# Shaping a minibinder against CcgAII

The CcgAII protein of Enterobacterales presents a chemically mixed site. Loops bearing cysteine, glycine, proline and other nonpolar residues lie beside helices carrying tyrosines and charged side chains. A binder must cover the greasy patches while leaving the polar groups among them with water or a suitable partner.

Target sequence: MCEYHDYEIINKYRNIFSELSKTEQSRCGCVYEMYQRNLSTAIDGYLSELTQEDKRKVIQLARAEFDYISPEEITEAIRQNQEDGYCSHGLDPNCCPLGCGDI

Starting binder, 67 residues: PERFNRENGMLPKKDLRKMEPAYKEWKELVKQGGEPTKKKLYNFLLSEFGDEFSVKQIENFTDFYMQ

All structures and binding outcomes here were computed, not measured. Each variant was made from the best design up to that point, called the baseline, and compared with it. Every change was to the binder.

## 1. F64I

With F64I, predicted binding went down. In binder helix 4, the F64 ring had rested against target C30, V31, P97 and L98, bridging two loops. Isoleucine reached only P97, so the shorter, branched side chain probably could not span this nonpolar patch. The starting design remained the baseline.

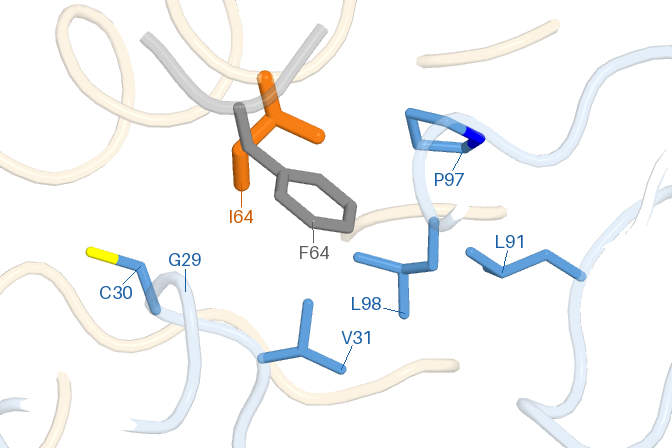
F64I near target C30, V31, P97 and L98, with the old side chain gray, the new one orange and target residues blue. Each close-up shows one of several predicted models, with close polar atoms joined by dashes; the discussion ignores those that don't recur across predictions.

## 2. F64L

Modelled binding after F64L remained comparable, and the baseline stood. Leucine lost target V31 and L98 but, unlike isoleucine, kept both C30 and P97. It branches farther from the backbone, and the comparison suggested that reaching both loops mattered more than having a ring.

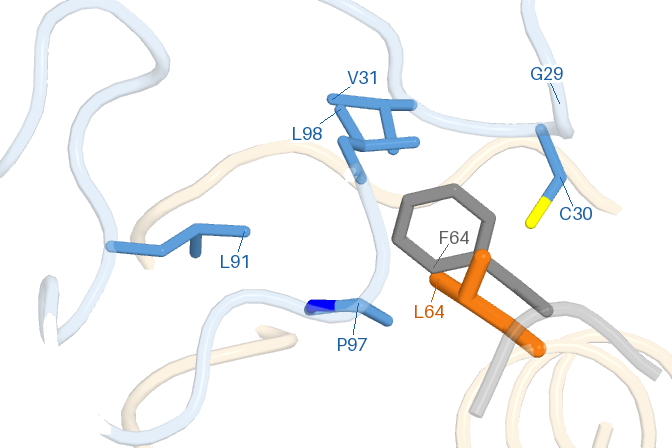
F64L beside target C30, V31, P97 and L98.

## 3. F4R

For F4R, the predictions pointed neither up nor down. F4, in binder helix 1, had lain against target Q25, Y32 and Y35. Arginine exchanged that packing for a salt bridge to target D67, apparently an even trade. The change was not kept.

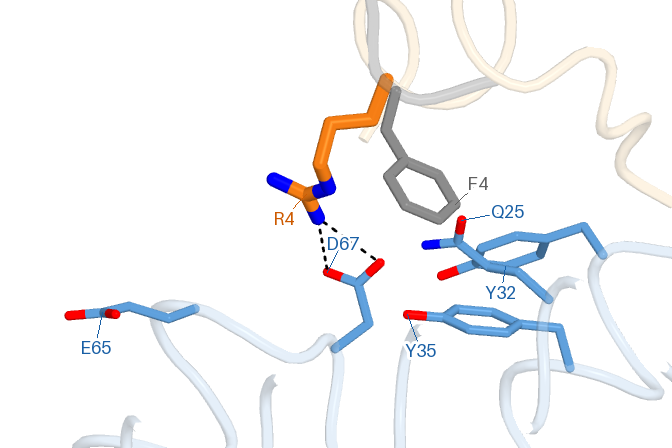
F4R with target Q25, Y32, Y35 and D67.

## 4. E20F

The E20F variant was predicted to be neither stronger nor weaker than the baseline, which stayed. E20, in binder helix 2, had touched target C95 while sitting near the like charge of target D92. Phenylalanine kept the C95 contact and removed that repulsion, but binder K24 lost its salt bridge to D92, perhaps cancelling any benefit.

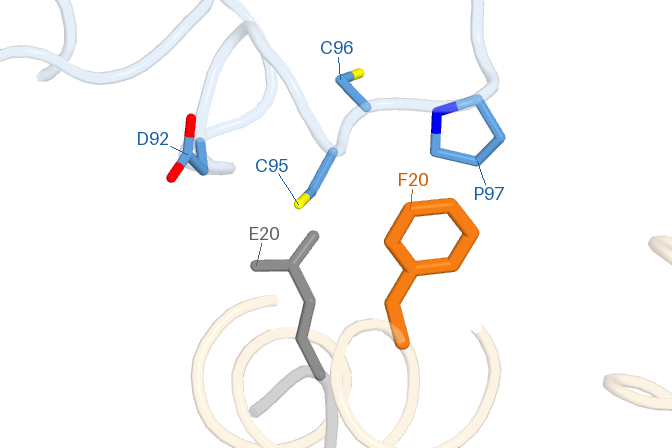
E20F near target D92, C95 and P97.

## 5. F61V

F61V was expected to leave binding about as tight as before. Both the ring and the smaller valine only grazed target C30, so this helix 4 position seemed to offer the target little directly. F61 was retained.

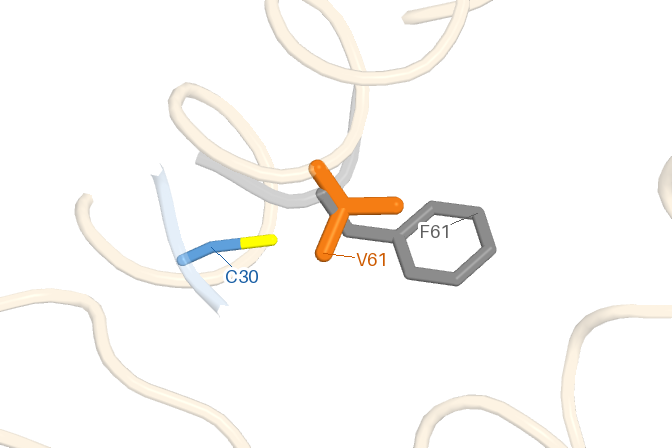
F61V next to target C30.

## 6. F4L/R17Q

With F4L/R17Q, predicted binding stayed put, as did the baseline. Leucine at binder position 4 touched only target Y35, giving up Q25 and Y32. In helix 2, glutamine preserved both of R17's interactions: packing against target Y86 and a hydrogen bond to the backbone of target G90. An amide can donate such a bond without a charge, which may explain the tolerance.

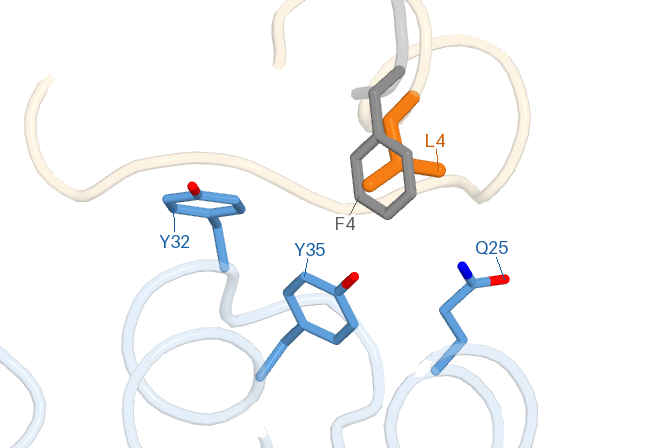
F4L beside target Q25, Y32 and Y35.

## 7. L11N/F61L

Computed binding after L11N/F61L deteriorated sharply, and the pair was dropped. L11, in the binder loop between helices 1 and 2, had formed backbone-to-backbone hydrogen bonds with target C30 and Y32 and packed against C30. The variant could not be placed reliably on the target, so its contacts were unknown. Since position 61 had tolerated valine, the polar asparagine was the likelier cause, though it was not tested alone.

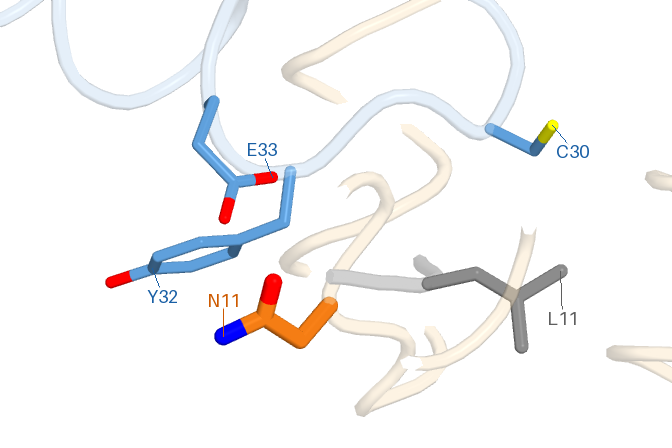
L11N near target C30, Y32 and E33, with the variant laid onto the earlier design's pose.

## 8. L16E

For L16E, the predicted direction was downward. L16, in binder helix 2, had nestled against target V31 and L91, whereas glutamate touched only L91. A carboxylate pays to shed water, and these hydrocarbon neighbours probably offered nothing in return. Leucine stayed.

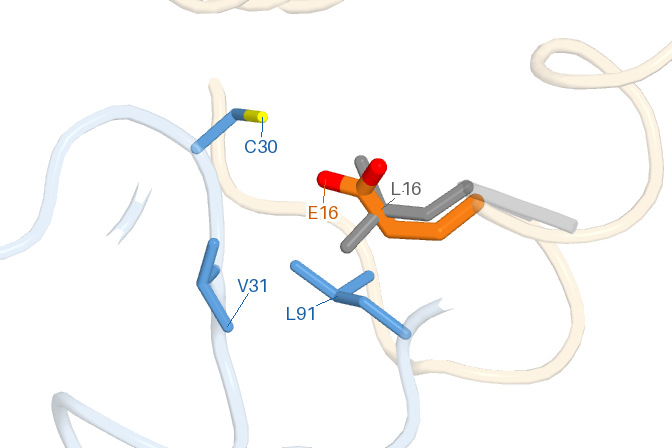
L16E among target C30, V31 and L91.

## 9. R17S/F61I

The R17S/F61I variant was predicted to be a much weaker binder and was set aside. Serine made no lasting target contact, forfeiting arginine's packing on target Y86 and its bond to the G90 backbone. Isoleucine at binder position 61 merely brushed target C30, as before. The short reach of serine was the more plausible explanation, but the two changes were not separated.

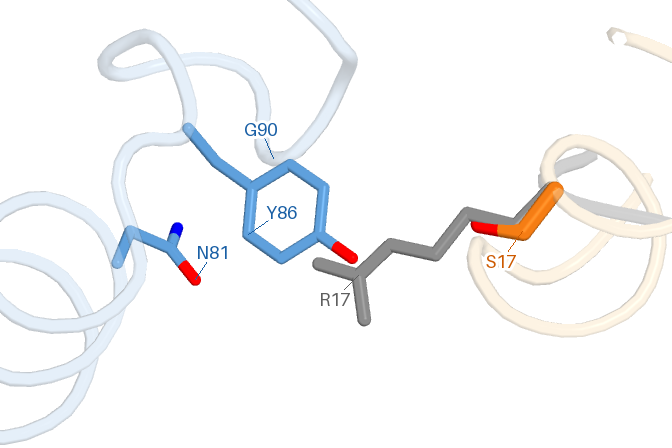
R17S with target N81, Y86 and G90.

## 10. L11K

L11K was expected to leave the binder holding less tightly. The binder adopted a different pose, in which position 11 lost its backbone bonds to target C30 and Y32 and the lysine only skimmed target Q80. A charge here seemed incompatible with the original docking, even though those bonds involved only backbone atoms. The baseline was unchanged.

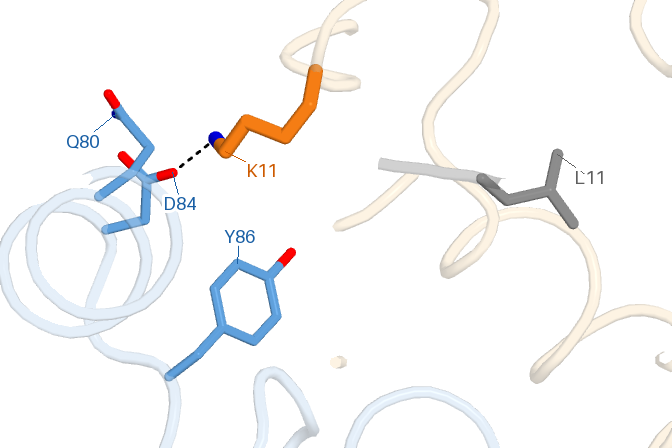
L11K near target Q80, D84 and Y86, with the old binder laid onto the new pose.

## 11. L11F/K27R

With L11F/K27R, predicted binding went up, and this variant became the baseline. Phenylalanine kept the backbone bonds to target C30 and Y32 and the packing on C30, while neither residue at position 27, in helix 2, steadily touched the target. Elsewhere, binder R17 gained a hydrogen bond to target Y86 and binder E20 one to the D92 backbone, although binder K13 lost its backbone bond to target E33. The larger ring may have seated the loop better, but this pair alone could not assign the credit.

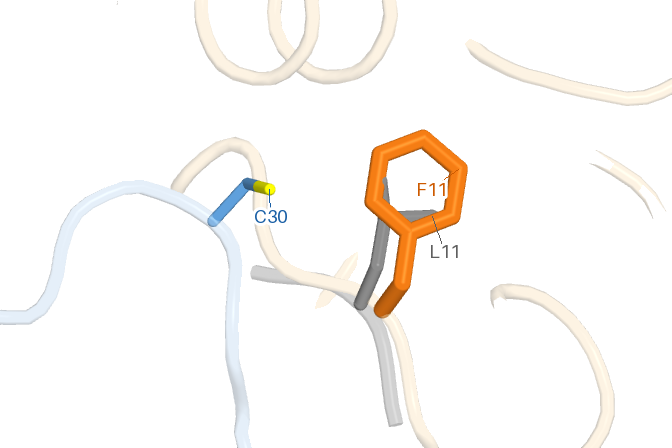
L11F against target C30.

## 12. F11W/R17Q

Modelled binding after F11W/R17Q deteriorated greatly, so neither change was kept. Tryptophan retained the interactions of F11, but binder N60 and F61 lost touch with target C30. Glutamine still engaged target Y86 but, unlike in variant 6, missed the G90 backbone. An oversized indole, the lost bond or both could have been responsible.

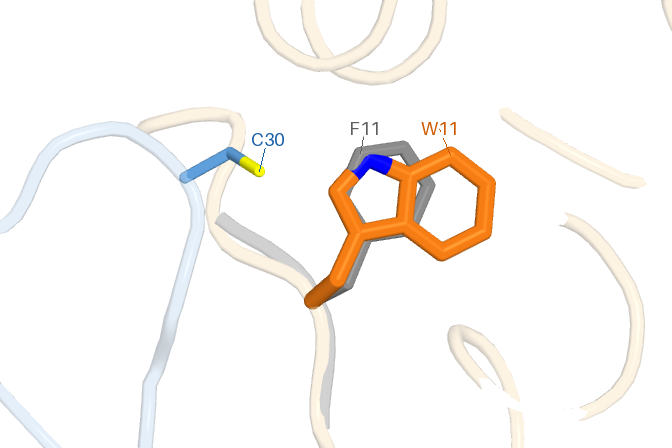
F11W against target C30.

## 13. K13Q

For K13Q, the predicted direction was upward, making it the new baseline. Early in binder helix 2, lysine had formed a salt bridge with target E33 and a hydrogen bond with target N81. Glutamine kept the N81 bond, bonded to E33 through its own backbone, and packed against E33 and target G90. Binder L16 also reached target C30. A snug neutral amide apparently served better than an ion pair, which must compete with water.

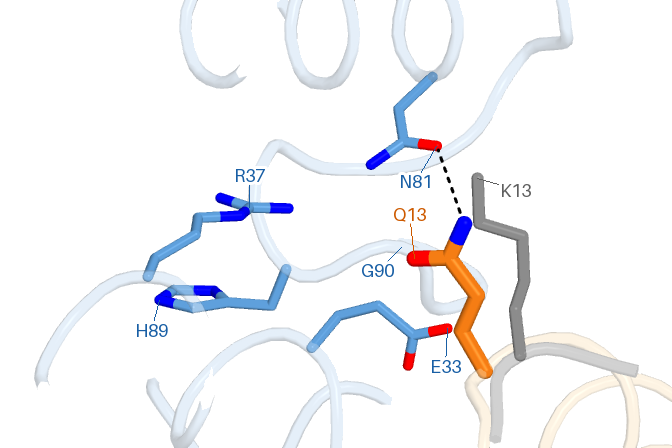
K13Q among target E33, R37, N81, H89 and G90.

## 14. E20R

The E20R variant was predicted to be weaker than the baseline and was discarded. Reversing the charge near target D92 might look attractive, but arginine formed no salt bridge and touched only target C95. Glutamate had by now acquired packing on target L91 and a hydrogen bond to the D92 backbone, both absent when E20F was tried. Losing them, along with binder Q13's bond to target N81, probably outweighed the relief of repulsion.

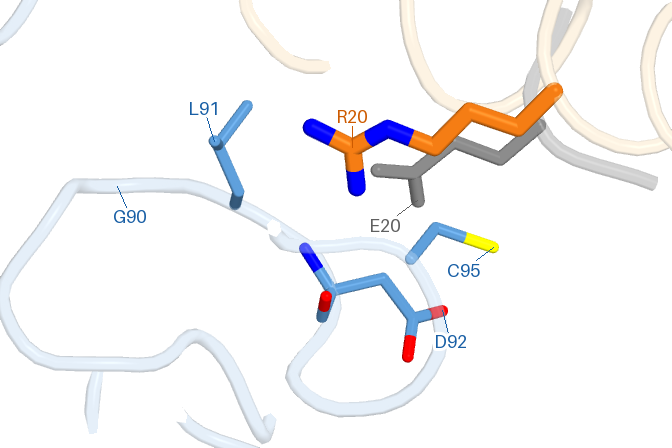
E20R beside target G90, L91, D92 and C95.

## 15. P12A/L16F

P12A/L16F was expected to leave binding far weaker, and the baseline stood. In the binder loop, alanine grazed target Y32 and E33 just as proline had. Phenylalanine met the same target residues as L16: C30, V31 and L91. A few contacts slipped elsewhere, including binder F64's with V31, but they hardly explained so large a fall. Crowding by the ring and a looser loop without proline were both possible.

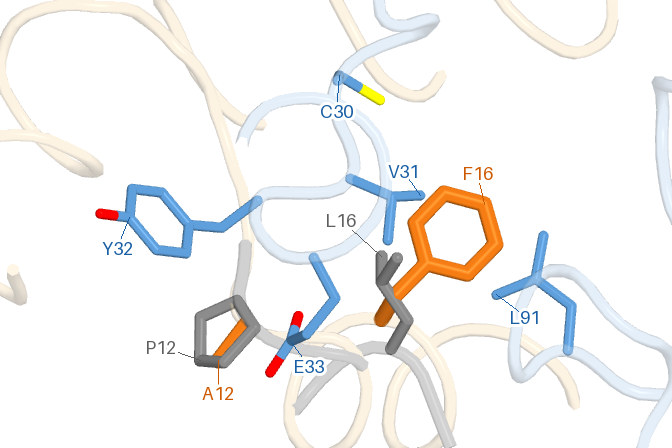
P12A/L16F near target C30, V31, Y32, E33 and L91.

## 16. F11L/Q13K

With F11L/Q13K, predicted binding went down steeply, and the pair was rejected. Leucine kept the contacts of F11, while lysine lacked glutamine's packing on target G90. Binder L16 lost target C30, and binder R17 lost a hydrogen bond to target N81. This variant was simply the starting design plus K27R, which suggested that arginine 27 could not sustain the gains by itself.

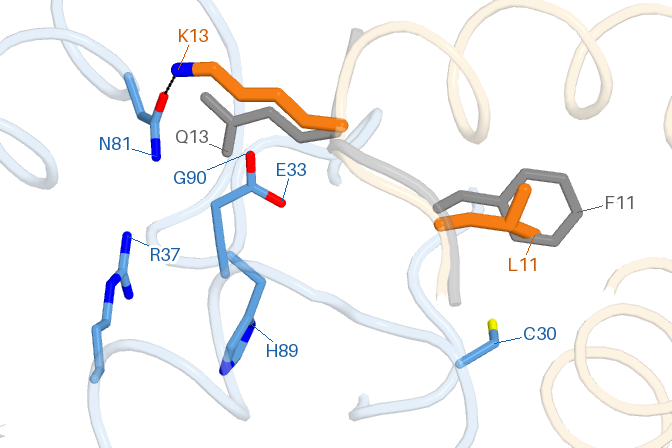
F11L/Q13K with target C30, E33, R37, N81, H89 and G90.

## 17. F11M

Computed binding after F11M deteriorated, so phenylalanine stayed. Methionine preserved the backbone bonds to target C30 and Y32 but no longer packed against C30, and binder M10 and L16 lost that residue too. This single change showed that the side chain mattered in the predictions, perhaps because a rigid ring organizes its neighbours better than a flexible chain does.

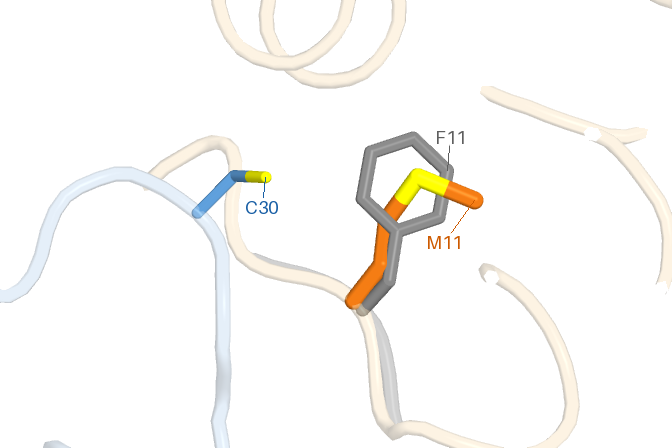
F11M beside target C30.

## 18. F61Y

For F61Y, the predictions showed no clear movement, and the change was not adopted. Tyrosine, like phenylalanine, made only glancing contact with target C30. Its hydroxyl gained no target partner, consistent with a position at the margin of the interface.

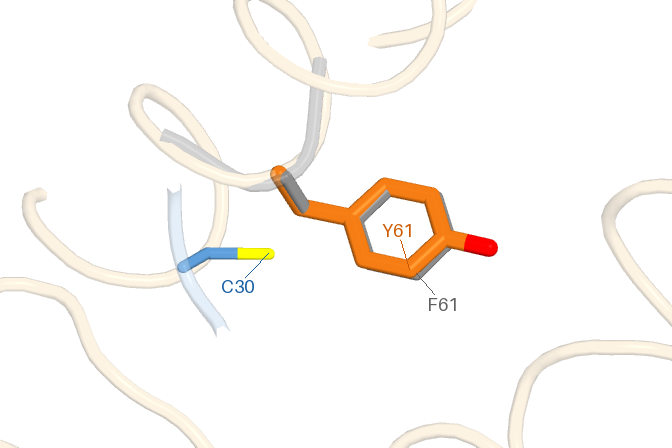
F61Y next to target C30.

## 19. M10Q

The M10Q variant was predicted to be the weaker binder, leaving the baseline in place. In the binder loop, M10 had stretched across target Q25, C30, Y32 and Y35. Glutamine gained hydrogen bonds to the backbone of target G29 and V31 but lost the packing on Q25 and Y35. Such bonds largely replace bonds to water, so they probably did not repay the lost nonpolar contact.

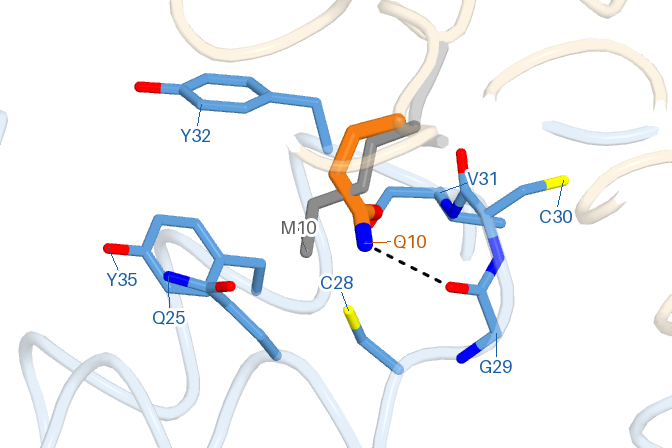
M10Q among target Q25, G29, C30, V31, Y32 and Y35.

## What the predictions favored

The best design was variant 13, carrying L11F/K13Q/K27R. It was predicted to bind far better than the starting design, with a confidently modelled interface.

Final sequence: PERFNRENGMFPQKDLRKMEPAYKEWRELVKQGGEPTKKKLYNFLLSEFGDEFSVKQIENFTDFYMQ

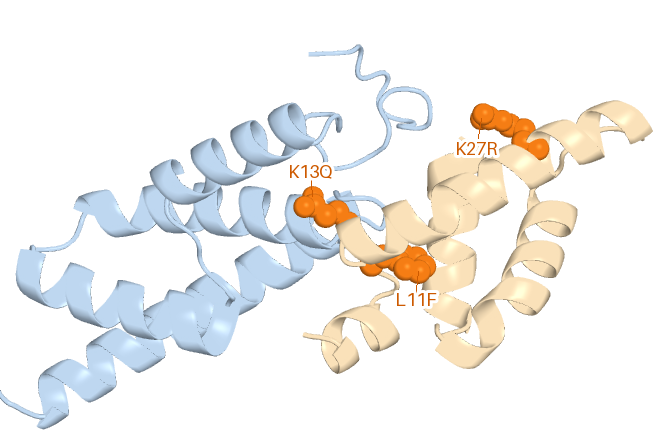
The final complex, with the target pale blue, the binder pale orange and the side chains that differ from the start as orange spheres.

The predictions favored a binder loop paired backbone to backbone with target C30 and Y32, supported by nonpolar side chains. These were methionine at binder position 10, phenylalanine at 11, leucine at 16 against target V31 and L91, and phenylalanine at 64 reaching from target C30 to P97. Leucine was an acceptable substitute at 64.

Along binder helix 2, they favored polar side chains with enough reach to pack as well as bond: glutamine at 13 toward target E33, N81 and G90, arginine at 17 toward target Y86 and G90, and glutamate at 20 against the target D92 backbone. Binder K24 supplied a salt bridge to D92. Positions 4 and 61 appeared more forgiving.

The predictions argued against polar or charged replacements at binder positions 10, 11 and 16, methionine at 11, isoleucine at 64 and arginine at 20. Extra bulk at 11 or 16 and a short side chain at 17 also looked like things to avoid, though that evidence came only from paired changes.